# Changing an antibody Fv against ribosomal protein bS6

The target is small ribosomal subunit protein bS6 from Nitratiruptor sp.: MRHYETLFVLKPTLTDEESKAKFEFIKEVIQNNGGEIVATEDLGVRKLAYPIQKFERGHYYIIYFTAPSHTVLELERIYRITEDVIRFLTIKYETKKDISAWEKMVERAKKLSGQTNSEAKEEANENV

The starting Fv, numbered sequentially along each chain (H: heavy, L: light; target residues unprefixed): VH: QVQLQESGPGLVKPSQTLSLTCSFSGFSLSDDDVILGWIRQPSGKGLEWLAYIDYDDDTQYNPSLKSRLTISKDTSKNQVSLKITSVTAADTAVYFCARVGEYGLGYWGQGTLVTVSS VL: DIQMTQSTSSLSASVGDRVTITCRASQRILYLLAWYQQKPGKAVKLLIYYAKKLQSGVPSRFSGSGSGTDYTLTISSLQQEDFATYFCQQMFDWPSTFGQGTKLEIK

The two are predicted to dock like this:
Amino acid sequence: MRHYETLFVLKPTLTDEESKAKFEFIKEVIQNNGGEIVATEDLGVRKLAYPIQKFERGHYYIIYFTAPSHTVLELERIYRITEDVIRFLTIKYETKKDISAWEKMVERAKKLSGQTNSEAKEEANENV
Amino acid sequence: QVQLQESGPGLVKPSQTLSLTCSFSGFSLSDDDVILGWIRQPSGKGLEWLAYIDYDDDTQYNPSLKSRLTISKDTSKNQVSLKITSVTAADTAVYFCARVGEYGLGYWGQGTLVTVSS
Amino acid sequence: DIQMTQSTSSLSASVGDRVTITCRASQRILYLLAWYQQKPGKAVKLLIYYAKKLQSGVPSRFSGSGSGTDYTLTISSLQQEDFATYFCQQMFDWPSTFGQGTKLEIK
């Protein structure tokens, strides 16, 4: 089992529901091929530094996972055939230093999810 | 096979408009994935994006310079042009034309020096 | 704007040396970084994209590494033709910004 980070970018023309469905699909590809999802980030729709396939924006997702090496081969194969994915990159973390950096990124990703949940709870309380 | 070449005035007086032309060969602006842009490099300083234009006439400008910049194209002549209004000595630089690709700037011209001086 | 910093403006080295050039971003850029080689009188050449991937036609002595905000370009055994200025570019956000460059000179 190796430590990985994968970044992918979806077409901005997908609805939120469609984007979430595609994100869940990518997580399933990892899980069905021996991987374990450890943390995720949804960075939202962001302006690209330059257009990709005529899109000036894209919806960025990051997945932190552990998996055997063959999982990444299937993941990247799926990325290449999935039309809604306009950019992707997978990073392998191998050394003790790399894994420590990966763990810090995982902690930050989990903290941001918790912070987002706290903001949602505060908003609901204000409405009551 | 892909080639880009900049041409410009060499010397421009302050407050005038600087006009630059990029001539290219080996591809067409009517190709769906073509994006061309302008980058400058003042002497001894870093590179700075100015503007780009795609085959659909969608343009993007550096926000800090946007009010002074106009990028345009002439597809029949295989040319992209940039105008910079109200120039000052700070606009003295080598100006590059480049083609934007998925992975970065794979094709550059050799650059043209423009000096803003009285 | 994302600032790109190359803290070393000039390096001296000899043919055969291993050389490392660094680039730091003011915020994380998700490996969306390119490295370029600039020589006087020649067109700028793309060397590395996505922080680590070698552009077609670039010698394998060039490699890229890094994560988060800190990225490096390495030349494993310097050749005579490698004396040039090297700069990074972030491709994460518009306007795309460049490092100031690191000039690699003969010792």
């Amino acid at each position: 089992m190796r430590h990985y980070e994968t970044l992918f970018v979806l077409k901005p023309t997908l609805t939120d529901e469609e984007s979430k469905a595609k994100f869940e699909f990518i997580k399933e590809v990892i899980q069905n091929n021996g991987g374990e999802i450890v943390a995720t980030e949804d960075l939202g729709v962001r302006k690209l530094a330059y257009p990709i396939q005529k899109f000036e924006r894209g919806h960025y997702y990051i997945i932190y996972f552990t998996a055997p090496s063959h999982t990444v081969l299937e993941l990247e194969r799926i990325y290449r055939i999935t039309e809604d994915v306009i950019r992707f990159l997978t990073i392998k973390y191998e050394t003790k230093k790399d894994i420590s950096a990966w763990e810090k990124m995982v902690e930050r990703a989990k903290k941001l999810s918790g912070q987002t949940n706290s903001e949602a709870k505060e908003e609901a309380n204000e409405n009551v | 096979q892909v080639q880009l070449q900049e041409s410009g005035p060499g010397l421009v007086k302050p407050s005038q408009t600087l006009s630059l032309t990029c001539s290219f060969s080996g591809f067409s602006l009517s190709d769906d994935d073509v994006i061309l842009g302008w980058i400058r490099q003042p002497s001894g300083k870093g590179l700075e994006w100015l503007a780009y234009i795609d085959y659909d006439d969608d343009t993007q400008y550096n926000p800090s310079l946007k009010s002074r910049l106009t990028i345009s194209k002439d597809t029949s002549k295989n040319q992209v042009s940039l105008k910079i209004t109200s120039v000052t000595a700070a606009d003295t630089a080598v100006y590059f034309c480049a083609r934007v690709g998925e992975y970065g700037l794979g094709y550059w011209g050799q650059g043209t020096l423009v000096t803003v001086s009285s | 704007d994302i600032q790109m910093t190359q803290s070393t403006s000039s390096l001296s080295a000899s043919v055969g040396d291993r050389v490392t050039i660094t680039c730091r971003a003011s915020q994380r850029i998700l490996y969306l970084l390119a490295w370029y080689q600039q020589k006087p009188g020649k067109a700028v050449k793309l060397l590395i994209y996505y922080a680590k991937k070698l552009q077609s036609g670039v010698p394998s002595r060039f490699s890229g590494s890094g994560s988060g905000t800190d990225y490096t370009l390495t030349i494993s055994s310097l050749q005579q033709e490698d004396f040039a200025t090297y700069f990074c570019q972030q491709m994460f956000d518009w306007p795309s910004t460049f490092g100031q460059g690191t000039k690699l000179e003969i010792k």

All structures and outcomes here are computed predictions, untested by experiment.

## Arginine in place of H:Gln60

True or false: this change strengthens binding? False; predicted binding is essentially unchanged. In CDR-H2, glutamine only grazes Lys47 and Glu56. Arginine hydrogen-bonds to the Leu48 backbone but brings positive charge near Lys47, perhaps cancelling the benefit. The starting design remains the template, the best design so far.

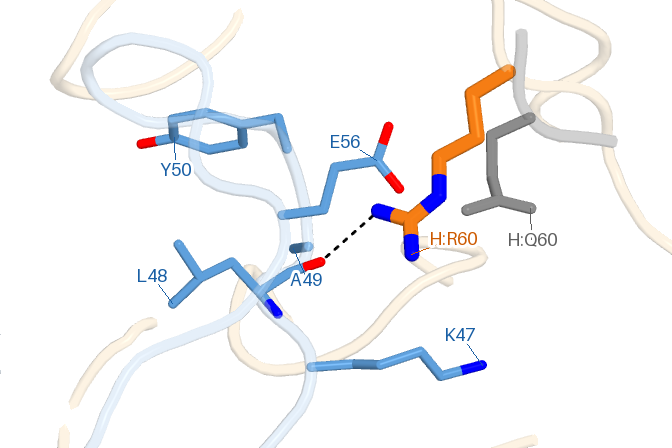
Arginine (orange) in place of H:Gln60 (gray), with target residues including Lys47, Leu48 and Glu56 (blue). In every panel, a dashed line is a polar contact in that particular model; the text counts only contacts that most of the models share.

## Tyrosine in place of L:Ser96

How does this variant bind compared with the template? It is predicted to bind far more weakly and is dropped. The CDR-L3 serine just brushes Ala49. Tyrosine may be too bulky here, but its complex cannot be modelled reliably, so no contacts confirm this.

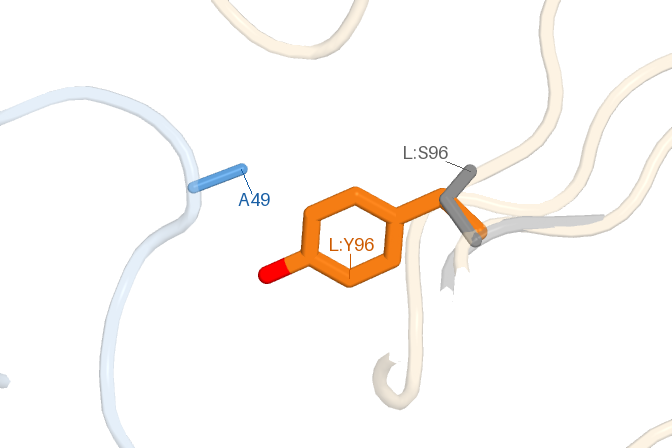
Tyrosine in place of L:Ser96 near Ala49, with the old binder overlaid on the new pose.

## Valine in place of H:Leu36, asparagine in place of L:Tyr31

Does this pair disrupt association? No, modelled association improves, and both changes enter the template. Neither residue at H:36, in CDR-H1, steadily touches the target. In CDR-L1, asparagine keeps tyrosine's contact with Ile91 but gives up Leu89 and the hydrogen bond to Tyr93, while L:Leu32 gains Leu7. This trial cannot credit either change alone.

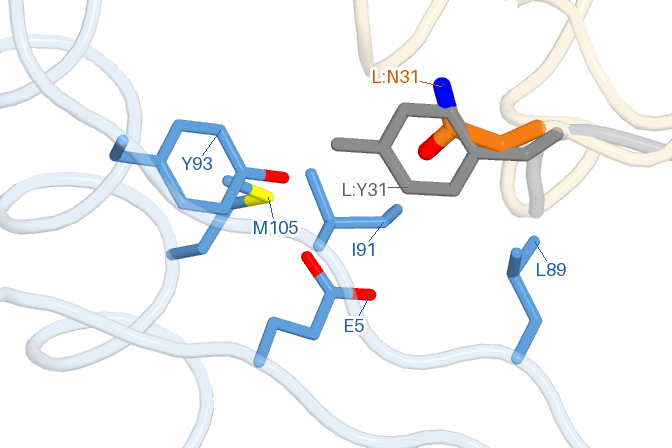
Asparagine in place of L:Tyr31, with Leu89, Ile91 and Tyr93.

## Tyrosine in place of L:Lys53

Is this variant likely to gain or lose affinity? Likely neither; predicted affinity holds, and the template stays. In CDR-L2, tyrosine rests against Leu89, which lysine hardly reaches. Polar contacts appear elsewhere, possibly offset by lost packing on Ala49 and Tyr50.

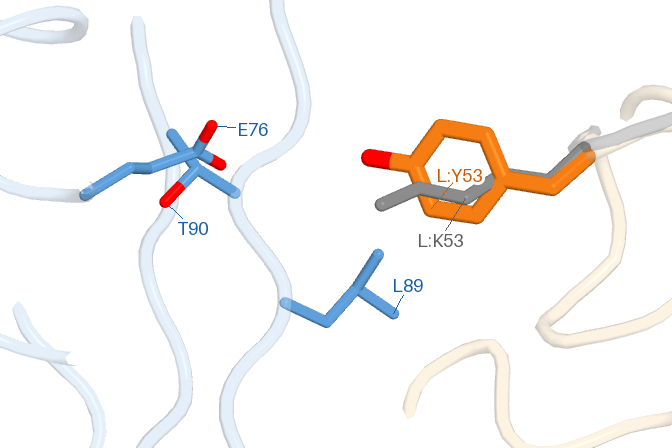
Tyrosine in place of L:Lys53, with Glu76, Leu89 and Thr90.

## Glutamine in place of L:Asn31

True or false: this change strengthens binding? False; computed binding weakens, so asparagine stays. Glutamine keeps the Ile91 contact and restores the hydrogen bond to Tyr93 that tyrosine makes. A short side chain may matter more here than that bond.

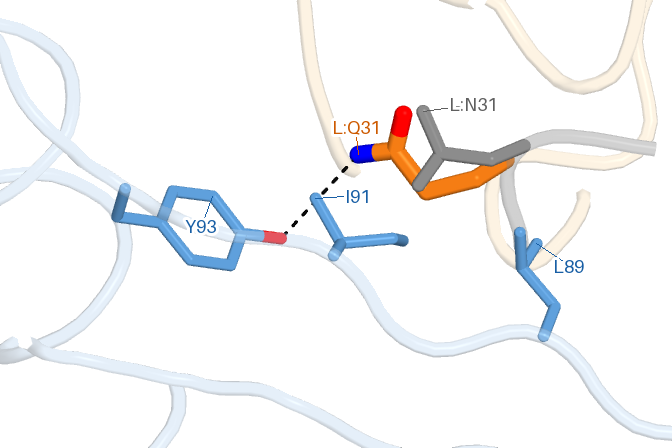
Glutamine in place of L:Asn31, with Leu89, Ile91 and Tyr93.

## Isoleucine in place of H:Val100

How does this variant compare with the template? It is expected to bind about equally and is not kept. Either residue lies against Tyr50 from CDR-H3, so the extra carbon seems to add little. New CDR-H2 salt bridges to Lys54 bring no net gain.

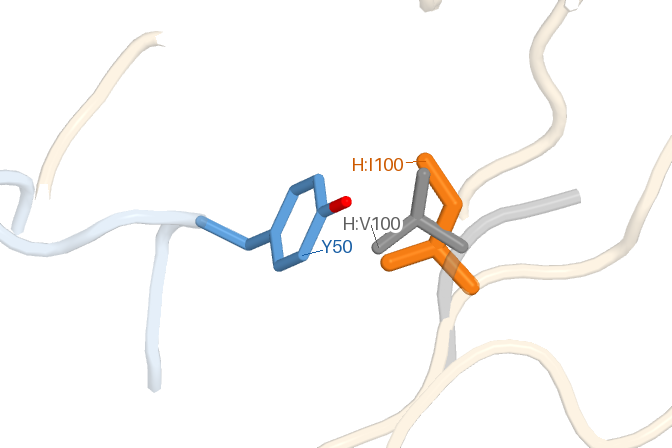
Isoleucine in place of H:Val100, with Tyr50.

## Phenylalanine in place of L:Leu30

Does this change disrupt association? No, predicted association improves slightly, and phenylalanine joins the template. In CDR-L1, leucine touches Leu7, whereas the ring also reaches Leu43 and Ile62, probably covering this hydrophobic strand surface better. Elsewhere, L:Leu32 loses Leu7 and L:Asp93 gains a salt bridge to Arg46.

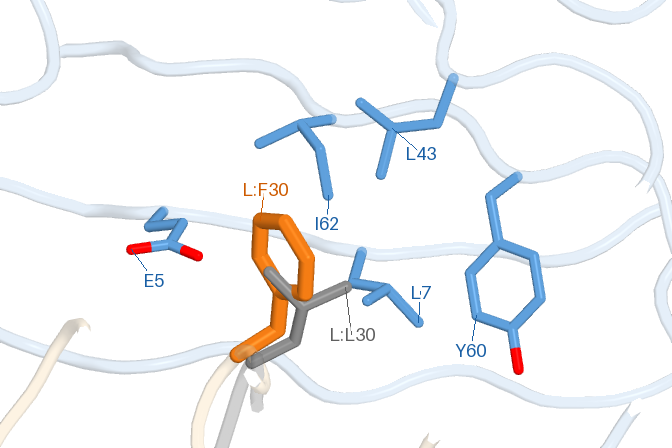
Phenylalanine in place of L:Leu30, with Leu7, Leu43 and Ile62.

## Serine in place of L:Asp93

Is affinity likely to rise or fall? It is predicted to fall sharply, so aspartate stays. This CDR-L3 residue pairs with Arg46, while uncharged serine merely skims Lys47, Leu48 and Ala49. Losing the salt bridge with little in return is the likely cost.

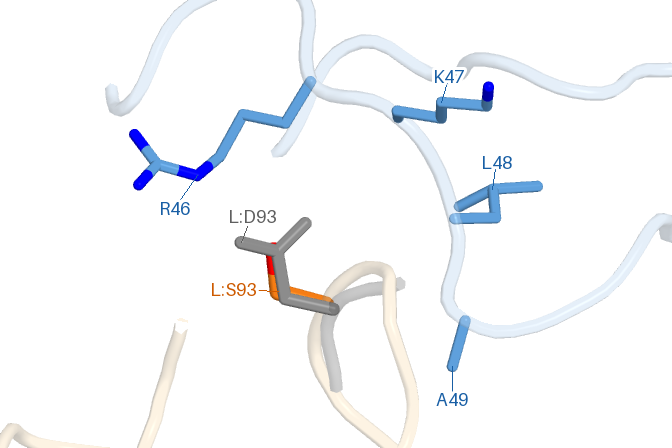
Serine in place of L:Asp93, with Arg46, Lys47, Leu48 and Ala49.

## Tryptophan in place of L:Asp93

True or false: this change strengthens binding? False; modelled binding gets much weaker, and the template stands. Tryptophan trades the salt bridge for packing against Arg46 and Tyr60, while L:Phe92 loses its Arg46 contact. The large ring may compete with its neighbour.

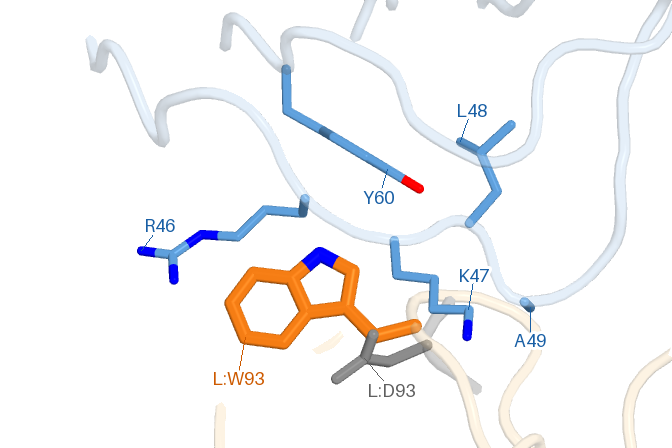
Tryptophan in place of L:Asp93, with Arg46 and Tyr60.

## Isoleucine in place of L:Phe92

How does this variant bind relative to the template? It is predicted to bind slightly more tightly and becomes the template. Phenylalanine lies against Arg46 and Tyr60, with its backbone hydrogen-bonded to Tyr60. Isoleucine retains only the Tyr60 packing, but backbone hydrogen bonds now join it to Ala49 and L:Trp94 to Leu48. The smaller residue may let CDR-L3 settle along this target loop.

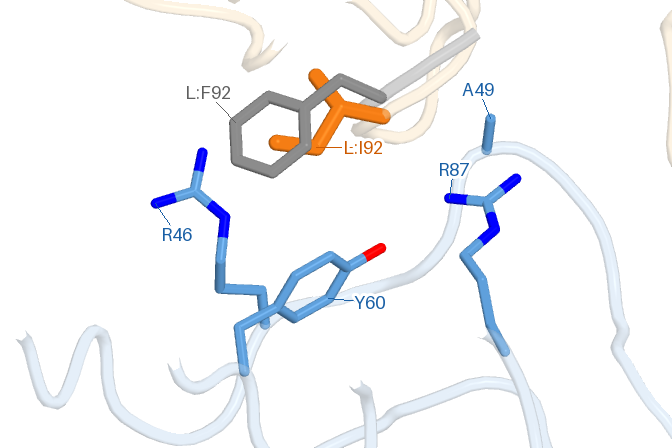
Isoleucine in place of L:Phe92, with Arg46, Ala49 and Tyr60.

## Lysine in place of L:Arg28, methionine in place of L:Tyr50

Does this pair disrupt association? Yes, computed association suffers badly, and neither change is kept. In CDR-L1, lysine preserves the Glu41 salt bridge but loses both arginine's packing and its like-charge approach to Arg108. In CDR-L2, methionine touches Leu89 as tyrosine does. L:Leu32 also loses Arg87. Reduced packing may be responsible, but the blame cannot be assigned to either change.

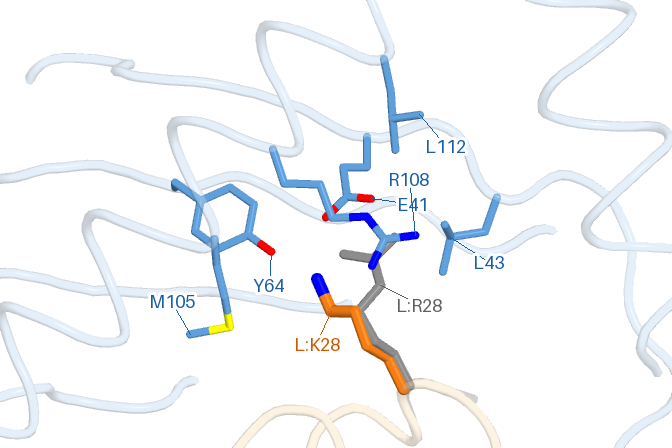
Lysine in place of L:Arg28, with Glu41 and Arg108.

## Serine in place of L:Asp93, beside L:Ile92

Is serine likely to gain or lose affinity on this newer template? A large loss is again predicted, and aspartate remains. The Arg46 salt bridge disappears, as do CDR-L3's backbone bonds to Lys47, Leu48 and Ala49. Aspartate may therefore help position the loop.

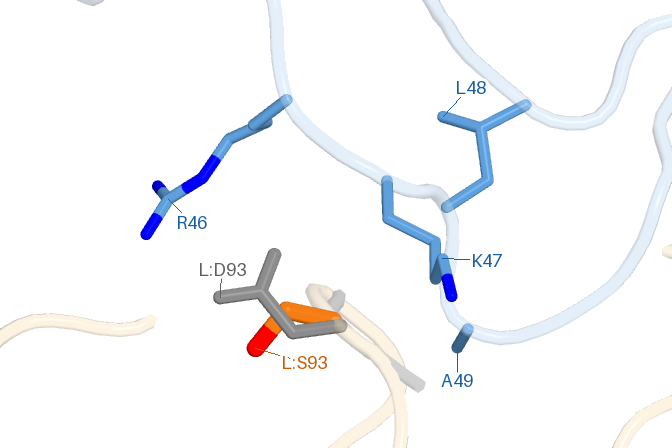
Serine in place of L:Asp93, with Arg46 through Ala49.

## Asparagine in place of L:Met91, phenylalanine in place of L:Asp93

True or false: this pair strengthens binding? False; predicted binding hardly moves, and the template is unchanged. Asparagine keeps methionine's contacts with Tyr50 and Arg87 and adds a hydrogen bond to Tyr50. Phenylalanine replaces the salt bridge with packing against Arg46 and Tyr60. The bridge thus appears replaceable, though whether phenylalanine fits better than tryptophan or asparagine compensates is unresolved.

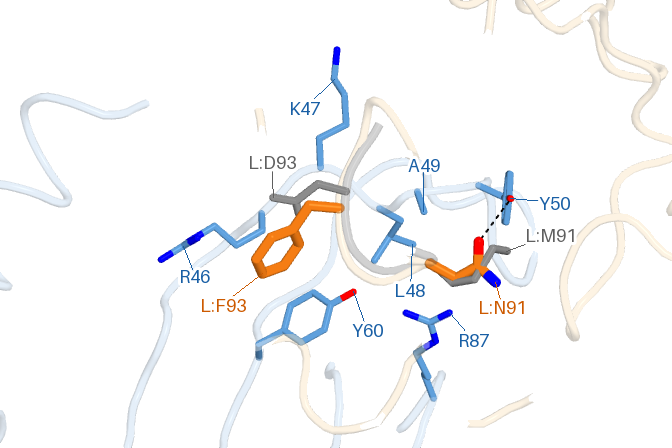
Asparagine in place of L:Met91 and phenylalanine in place of L:Asp93, with Arg46, Tyr50, Tyr60 and Arg87.

## Tryptophan in place of L:Leu32

How does this variant's binding compare with the template's? It is expected to be weaker, so leucine stays. From CDR-L1, leucine touches Arg87, and tryptophan adds Phe88 and Leu89. However, H:Tyr52 loses its packing on Tyr50, as does L:Arg28 on Arg108, suggesting that the bulk shifts the binder.

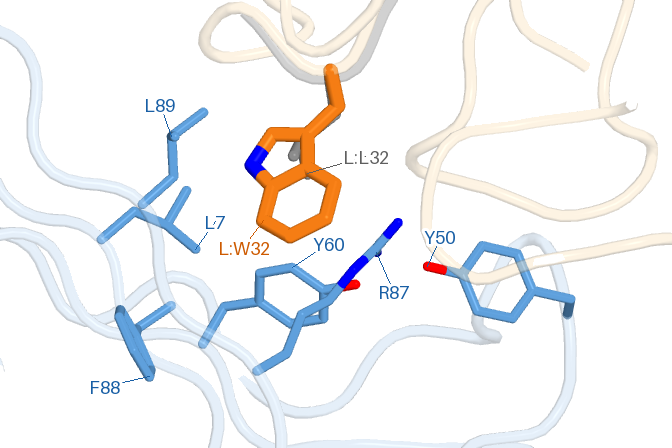
Tryptophan in place of L:Leu32, with Arg87, Phe88 and Leu89.

## Tyrosine in place of H:Asp54

Is this variant likely to gain or lose affinity? Probably neither; computed affinity holds, and the change is set aside. In CDR-H2, aspartate scarcely meets Lys54. Tyrosine leans on Pro51 and Lys54, and H:Asp58 gains a salt bridge to Lys54. The contacts do not explain why no gain follows.

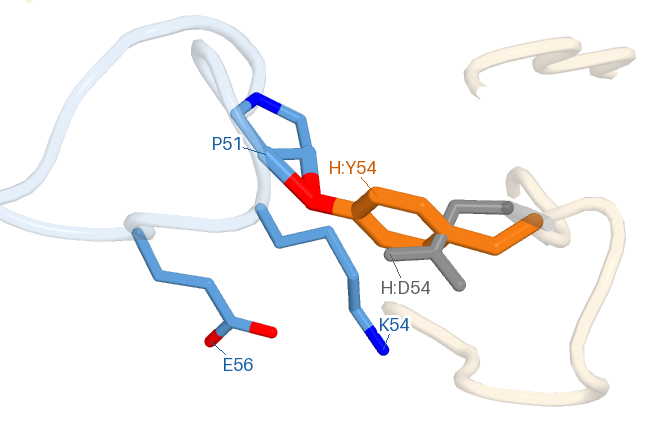
Tyrosine in place of H:Asp54, with Pro51, Lys54 and Glu56.

## What this target wants from a binder

The best design overall is: VH: QVQLQESGPGLVKPSQTLSLTCSFSGFSLSDDDVIVGWIRQPSGKGLEWLAYIDYDDDTQYNPSLKSRLTISKDTSKNQVSLKITSVTAADTAVYFCARVGEYGLGYWGQGTLVTVSS VL: DIQMTQSTSSLSASVGDRVTITCRASQRIFNLLAWYQQKPGKAVKLLIYYAKKLQSGVPSRFSGSGSGTDYTLTISSLQQEDFATYFCQQMIDWPSTFGQGTKLEIK

It carries H:Val36, L:Phe30, L:Asn31 and L:Ile92, and is predicted to bind far better than the start, with a confidently modelled interface.

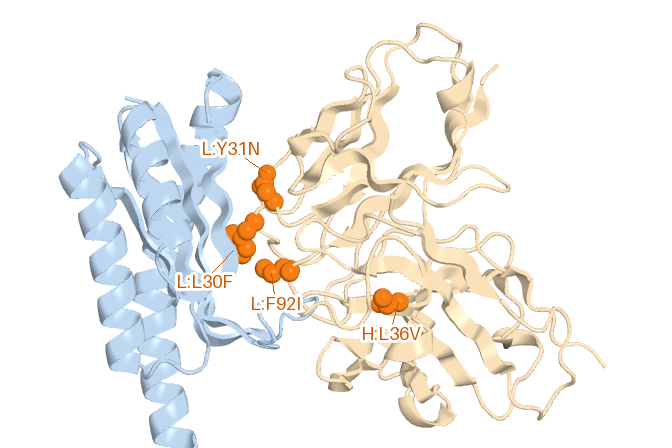
The final complex, with the target pale blue, the binder pale orange and side chains that differ from the start as orange spheres.

On the target's strands, the predictions favor an aromatic ring at L:30 over Leu7, Leu43 and Ile62, a short amide at L:31 beside Ile91, and a medium-sized hydrophobic residue at L:32 against Arg87. In CDR-L3, they favor isoleucine at L:92, aspartate at L:93 facing Arg46, and backbone pairing with Lys47 through Ala49. The heavy chain covers Tyr50, Pro51 and Lys54, where added contacts bring no clear predicted gain.

The predictions disfavor glutamine at L:31, tryptophan at L:32, tyrosine at L:96, serine or tryptophan at L:93, and lysine at L:28 combined with methionine at L:50.